A binder for this site on dihydrofolate reductase from Micrococcaceae has to cover a chemically mixed surface, built largely from loops. Hydrophobic side chains lie beside charged groups and exposed backbone, and any polar group that loses its water on binding needs a partner in return. The structures and binding effects that follow, however plausible, are computed and have not been measured.

The target sequence is: MSAAGSPDGRELASQIGMVWAQTSQGVIGRDGTMPWHVPEDLKHFSALTTGHPVIMGRKTWESFPEKYRPLPGRTNIVVTRQEGWAGTPEAEGAVVVSSLDEALLESQFAPGNAMVWIVGGGEIYRQSMELADVAVVTVIDSDTDGDTYAPELGERWELASSEPDEGWLESKSGTNYRITTWRRTED

The starting design, a 64-residue minibinder, is: MIVIIFYFFEDDDFYYFVLSTEKGSFERKVPKDDDFDFDDAYFEVYEEAKERFGDADIRQALPR

Predicted starting complex, target first:
């Protein structure tokens, strides 16, 4: 058991989570938007992340309307290797770092850092697979097409819980969904 | 036309939404009410978008 993390290590004191929504087939987006209406998931995301640092890629940050940059009530840490971006008006309100490792270290100075949430996009999720402790994944019962896909959690991840335990919740939209929590196993 | 509904914030009195379009973003704050939950607020905003933008394709946003 590691008592403390190091600036370069994987053993930070914070618990690290990933959060996203996808269809059963893994679709998370089409043309930069969600192809479903499940407002319960919007509320869930807000409730889960508010009060904690959030880590995202530059494109995810830029997808937010200006009013929601930074996402209120959360320290917004943006990972980009684009030189000079931190000095642009588009970066205002972001804590800019150049790597996921730096983002995790930076998160240790933010309020609510007992839990840190990775909120996308796909490349940041992929990098996070070996670092994150938990993934909270909303599964939408839809066969809609998409152009953007969630990472696969792979064999090192196991289902820890599901809401509901079996079957689906029904959104007011009529779309079925469930919220699953996955934890990475030790080898 | 695509209109994207964003929601990331609320306070004690309001749910805060943004309708994002190619022509700009429009704020909508919806008062909280004992008989009017978040889902009701979301679909009120959805219907307002349909009325305001006609045949727009209304979509939901999440961060990524």

Each candidate is made from, and compared with, the best design so far, which we call the reference.

We begin with two changes to the binder, Glu27 to Met and Pro63 to Ile. Glu27, on the third strand, forms a salt bridge with the target's Lys67, and Pro63, in the terminal loop, rests on the target's Phe45. This form of the binder is predicted to grip the target more tightly, and it becomes the reference. Met27 lies against the target's Tyr68 and hydrogen bonds to it through the backbone, while Ile63 reaches the target's Phe45, Thr60, Phe64, Leu71 and Val119. Filling that largely hydrophobic pocket is an attractive explanation, but neither change is tested alone.

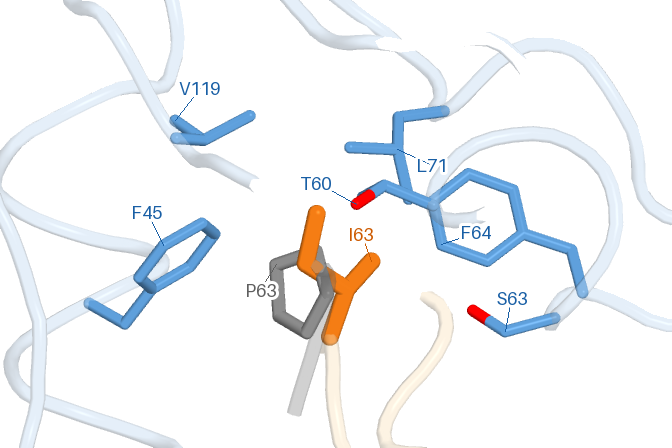
Binder Pro63 to Ile near the target's Phe45, Phe64, Leu71 and Val119, with the old side chain gray, the new one orange and target residues blue. In every panel, a dashed line is a polar contact in that particular model; a bond that most other predictions lack is treated as absent in the text.

The next candidate pairs Phe43 to His with Arg59 to Lys. Phe43, on the binder's helix, covers the target's His37, Pro39 and Ser173; Arg59, on the fourth strand, hydrogen bonds to the target's Thr33. The variant is predicted to bind far less strongly than the reference and is dropped. No reliable bound arrangement emerges. Lysine may fail to reproduce arginine's hydrogen bonding, or histidine may be too polar for its patch, and we cannot separate the two.

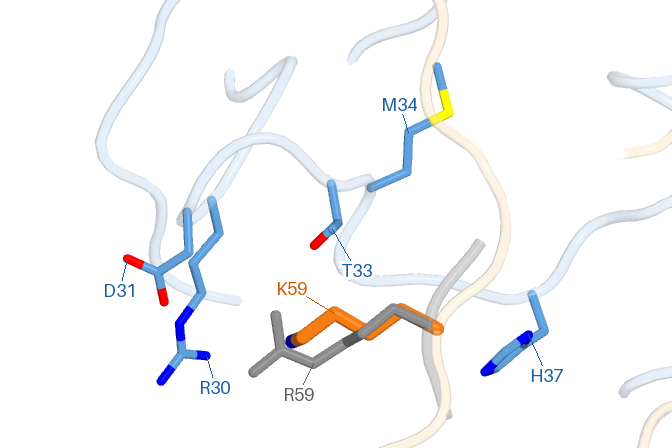
Binder Arg59 to Lys, overlaid on the reference pose, near the target's Arg30, Asp31 and Thr33.

Consider Leu62 to Phe, in the binder's terminal loop, where leucine lies along the target's Gly32, Thr33 and Met34. The change appears inconsequential for predicted binding, so leucine stays. The ring turns to the target's Ile28, Thr60 and Gly121, apparently trading one surface for another of equal value.

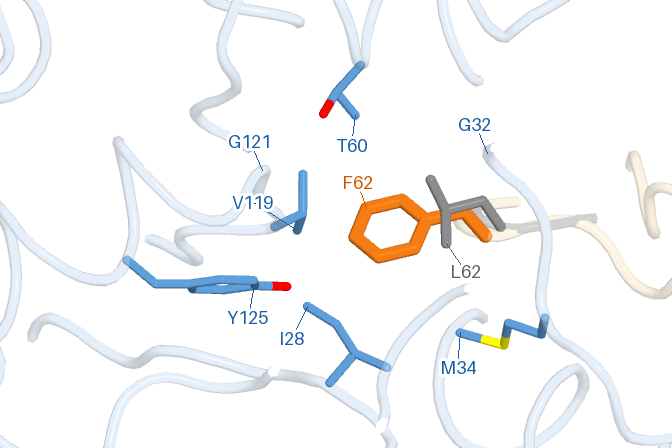
Binder Leu62 to Phe among the target's Ile28, Met34, Thr60 and Gly121.

Now combine Gln60 to Arg with the same Leu62 to Phe. Gln60, on the binder's fourth strand, pairs backbone to backbone with the target's Met34, hydrogen bonds to the backbone of its Val38, and touches its Trp36 and Leu42. The modelled interface is plausibly far less stable, and we keep the reference. The variant has no dependable placement on the target. Since Phe62 alone is tolerated, suspicion falls on Arg60, which may be too large, and too costly to bury, in this niche.

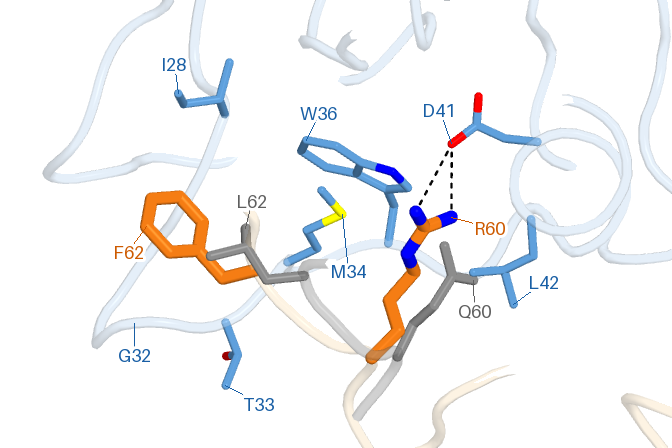
Binder Gln60 to Arg and Leu62 to Phe near the target's Met34, Trp36, Asp41 and Leu42.

In Met27 to Ile, we replace the binder residue that packs against the target's Tyr68 and hydrogen bonds to it through the backbone. When it comes to this change, predicted binding stays about where it was, and methionine is retained. Isoleucine keeps the packing without the hydrogen bond, suggesting that a modest nonpolar contact suffices.

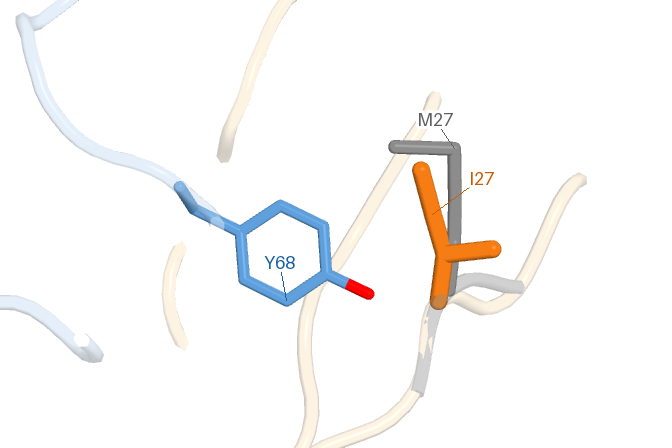
Binder Met27 to Ile beside the target's Tyr68.

Next is Asp39 to Ala on the binder's helix. The aspartate touches the target's Pro39, Glu40 and Lys172, hydrogen bonding to the Glu40 backbone while sitting near that residue's negative charge. The predicted affinity conferred by alanine exceeds that of the reference, and the change is carried forward. Ala39 still touches Pro39 and Lys172, and the binder's Asp40 now packs against that lysine too. Relief from charge repulsion probably outweighs the lost hydrogen bond, and alanine also suits a helix.

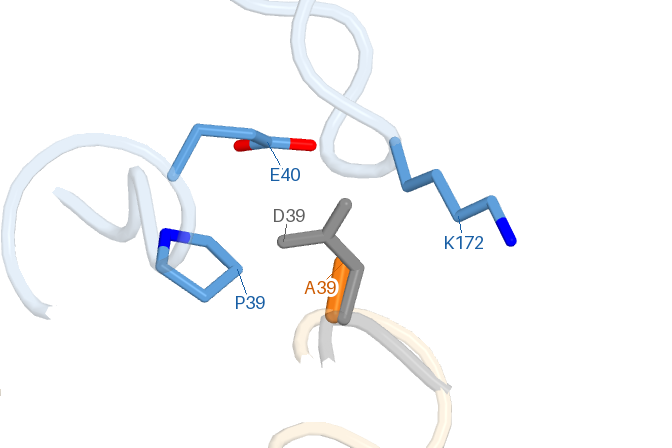
Binder Asp39 to Ala facing the target's Pro39, Glu40 and Lys172.

Leu62 to Ser puts a small polar group where the binder meets the target's Gly32, Thr33 and Met34. The serine form is predicted to grip about as tightly, leaving the reference in place. Serine still reaches Thr33 and Met34, so leucine's hydrophobic bulk seems to contribute little.

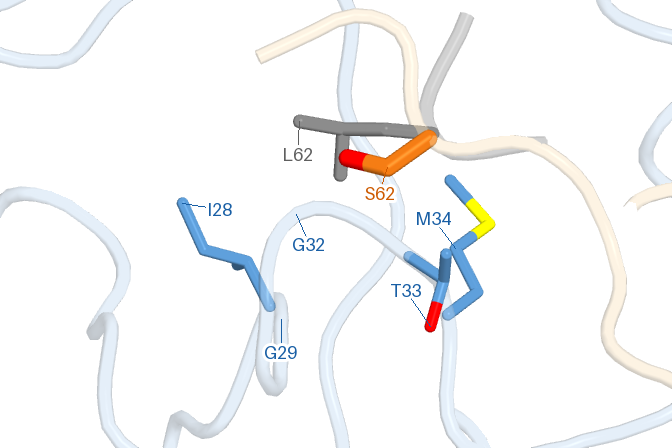
Binder Leu62 to Ser beside the target's Gly32, Thr33 and Met34.

Phe43 to Trp enlarges the binder ring that lies over the target's His37, Pro39, Lys172 and Ser173. The variant is computed to bind about as strongly as the reference and is not adopted. Tryptophan covers the same patch except for Lys172, so the larger ring apparently finds nothing more to bury.

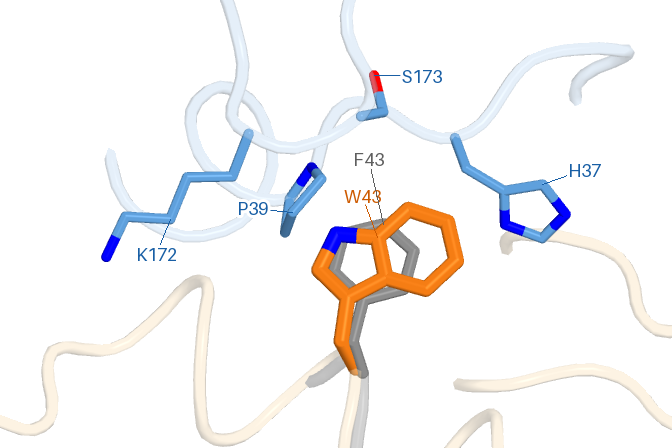
Binder Phe43 to Trp over the target's His37, Pro39, Lys172 and Ser173.

Met27 to Trp brings the same large ring to the binder's contact with the target's Tyr68. This change appears detrimental to predicted binding, and methionine stays. Trp27 both packs on and hydrogen bonds to Tyr68, and the binder's Phe8 gains the target's Leu71, so the contacts do not explain the loss. Perhaps the ring fits less comfortably than the smaller methionine or isoleucine.

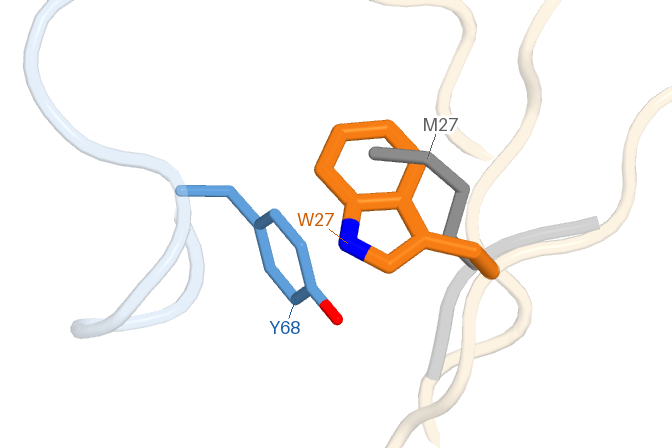
Binder Met27 to Trp beside the target's Tyr68.

We turn to the binder's first two strands with Phe8 to Thr and Val18 to Ile. Both original residues touch the target's Tyr68, and Phe8 also touches its Pro72. The modelled interface is plausibly as stable as before, so neither change is kept. Thr8 holds only Tyr68, while Ile18 adds the target's Lys67. The binder's Phe6 and Tyr7 pick up Tyr68 as Met27 lets go, suggesting that the sheet can redistribute its contacts.

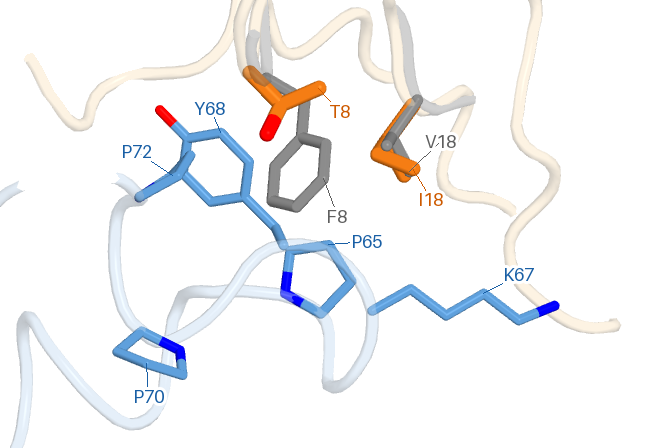
Binder Phe8 to Thr and Val18 to Ile around the target's Lys67, Tyr68 and Pro72.

Glu10 to Asp shortens the acid on the binder's first strand that pairs with the target's Lys43. Here predicted binding stays essentially where it was, and glutamate remains. The salt bridge survives, presumably because the flexible lysine can meet either acid.

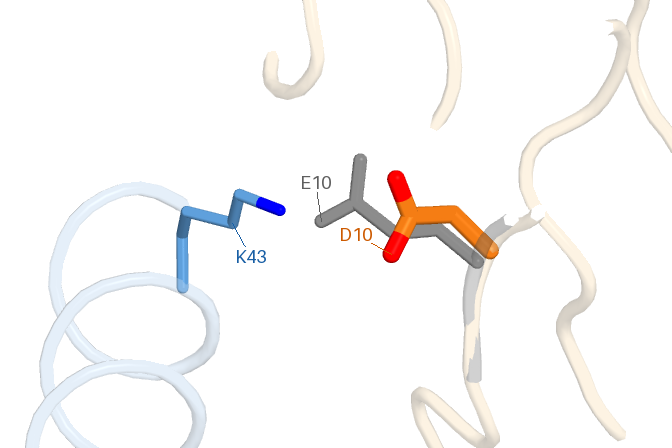
Binder Glu10 to Asp opposite the target's Lys43.

Another candidate joins Leu62 to Ile with Arg64 to Lys. Leu62 lines the target's Gly32 to Met34. Arg64, the binder's last residue, forms a salt bridge with the target's Asp41, hydrogen bonds to its Trp20 backbone, and packs among its Trp20, Met34, Leu42 and Phe45. The expected affinity roughly equals that of the reference, which stands. Ile62 keeps leucine's contacts, but Lys64 retains only Phe45, hinting that arginine's elaborate network brings little net benefit.

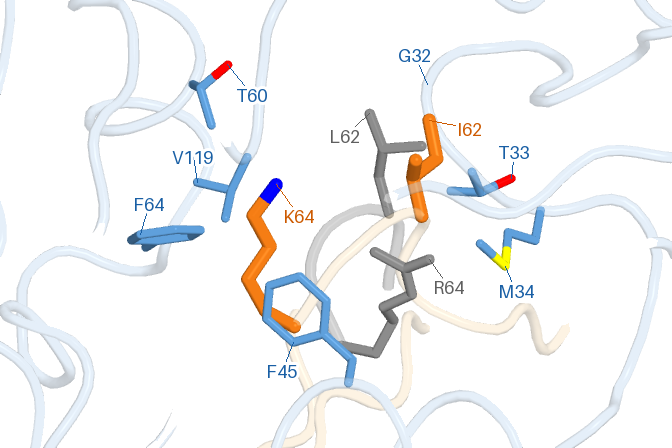
Binder Arg64 to Lys and Leu62 to Ile near the target's Thr33, Met34 and Phe45.

Phe43 to Val removes the binder's ring from the target's His37, Pro39, Lys172 and Ser173. The valine form is predicted to grip about as tightly, and phenylalanine stays. Valine touches only Lys172, so the ring seems dispensable. This shifts suspicion for the earlier paired loss toward Lys59, although His43 is never tested alone.

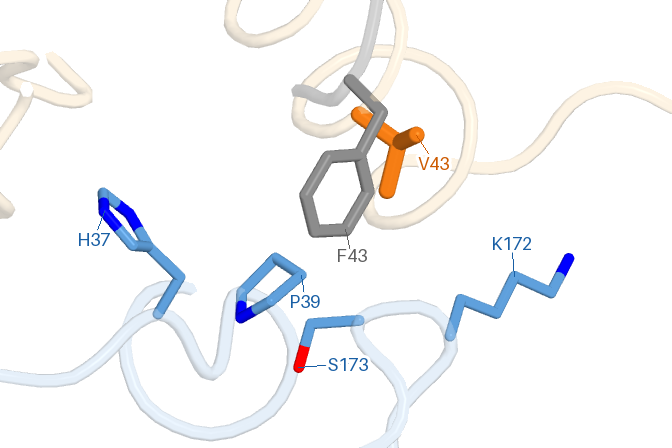
Binder Phe43 to Val near the target's His37, Pro39 and Lys172.

Take Phe8 to Val together with Asp37 to Glu. The binder's Phe8 contacts the target's Tyr68 and Pro72, and its Asp37, in a loop, forms a salt bridge with the target's Lys172. The variant is predicted to bind about as strongly as the reference and is set aside. Val8 keeps Pro72, the binder's Val18 gains the target's Pro65, and Glu37 finds no lasting partner. Neither the ring nor this salt bridge seems essential, though the effects could offset each other.

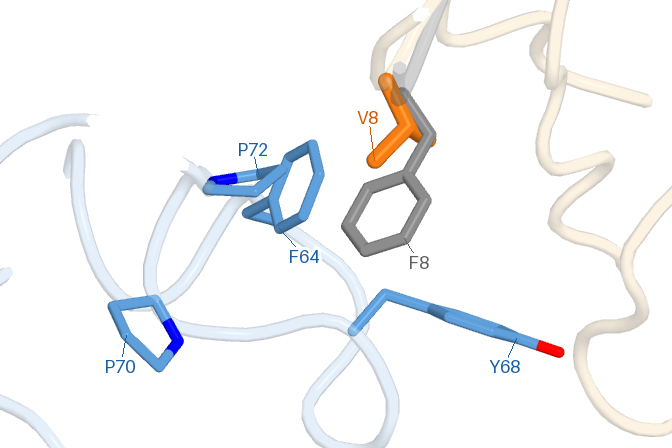
Binder Phe8 to Val near the target's Tyr68 and Pro72.

Arg64 to Gly removes the binder side chain that pairs with the target's Asp41 and lies among its Trp20, Met34, Leu42 and Phe45. The change appears beneficial to predicted binding and enters the reference. Gly64 makes a backbone hydrogen bond to the target's Arg74, while the binder's Phe9 leaves the target's Pro72. Since lysine gave no gain, the advantage may come from having no long, charged side chain to accommodate, which frees the chain end to settle.

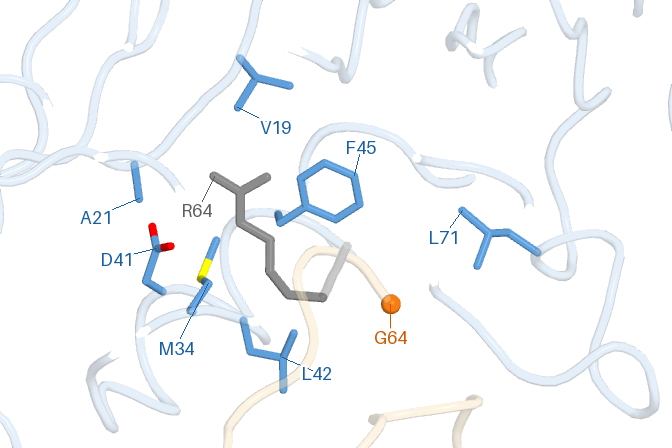
Binder Arg64 to Gly near the target's Met34, Asp41, Leu42 and Phe45.

Gln60 to Tyr alters the binder residue that hydrogen bonds to the backbone of the target's Met34 and Val38 and now packs on its Met34, His37 and Leu42. The modelled interface is plausibly far less stable, so glutamine stays. Tyrosine preserves those bonds and adds one to the target's Trp36. However, the binder's Leu62 shifts off the target's Gly32 and Thr33, and Gly64 loses its bond to Arg74. As may be true of arginine, a larger residue here seems to disturb the surrounding fit.

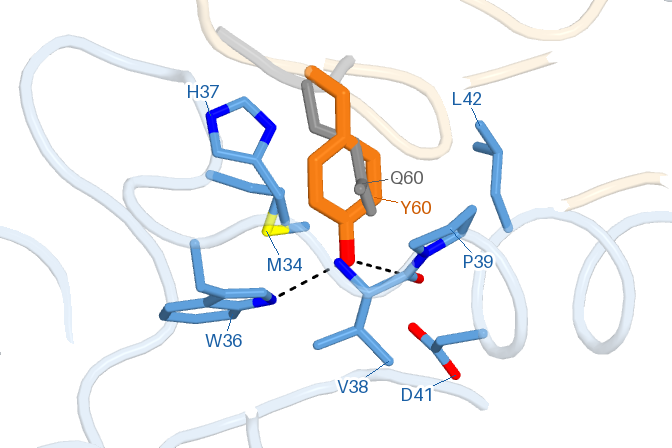
Binder Gln60 to Tyr among the target's Met34, Trp36, Val38 and Leu42.

The best design overall carries Glu27 to Met, Asp39 to Ala, Pro63 to Ile and Arg64 to Gly. Its interface is confidently modelled, and it is predicted to bind far better than the start.

Its sequence is: MIVIIFYFFEDDDFYYFVLSTEKGSFMRKVPKDDDFDFADAYFEVYEEAKERFGDADIRQALIG

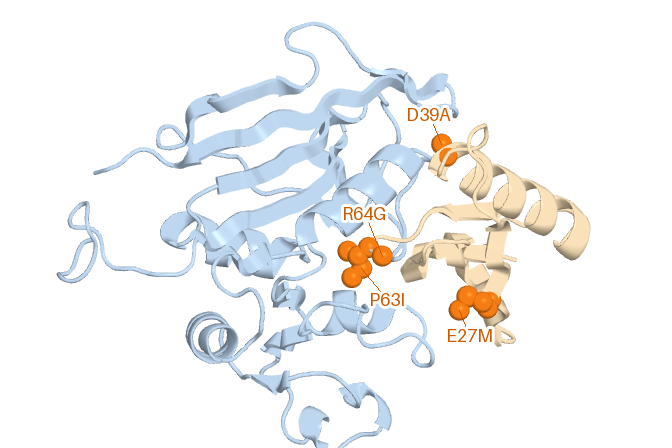
The whole final complex, with the target pale blue, the binder pale orange and the side chains that differ from the start as orange spheres.

What does this target want? The predictions favor a binder strand that hydrogen bonds to the target's Thr33, Met34, His37 and Val38, with glutamine at binder position 60 and, less certainly, arginine at 59. They favor a hydrophobic residue at 63 against the target's Phe45, Phe64 and Leu71, and a medium nonpolar one at 27 against its Tyr68, though these two were introduced together. Small, uncharged residues are preferred at 39 and 64. The binder's Phe6, Tyr7, Phe38 and Tyr42 supply further aromatic packing but remain untested. Binder positions 8, 43 and 62 tolerate varied side chains, and either acid serves at 10. The predictions argue against bulk at 60, tryptophan at 27, an acid facing the target's Glu40, and histidine at 43 combined with lysine at 59.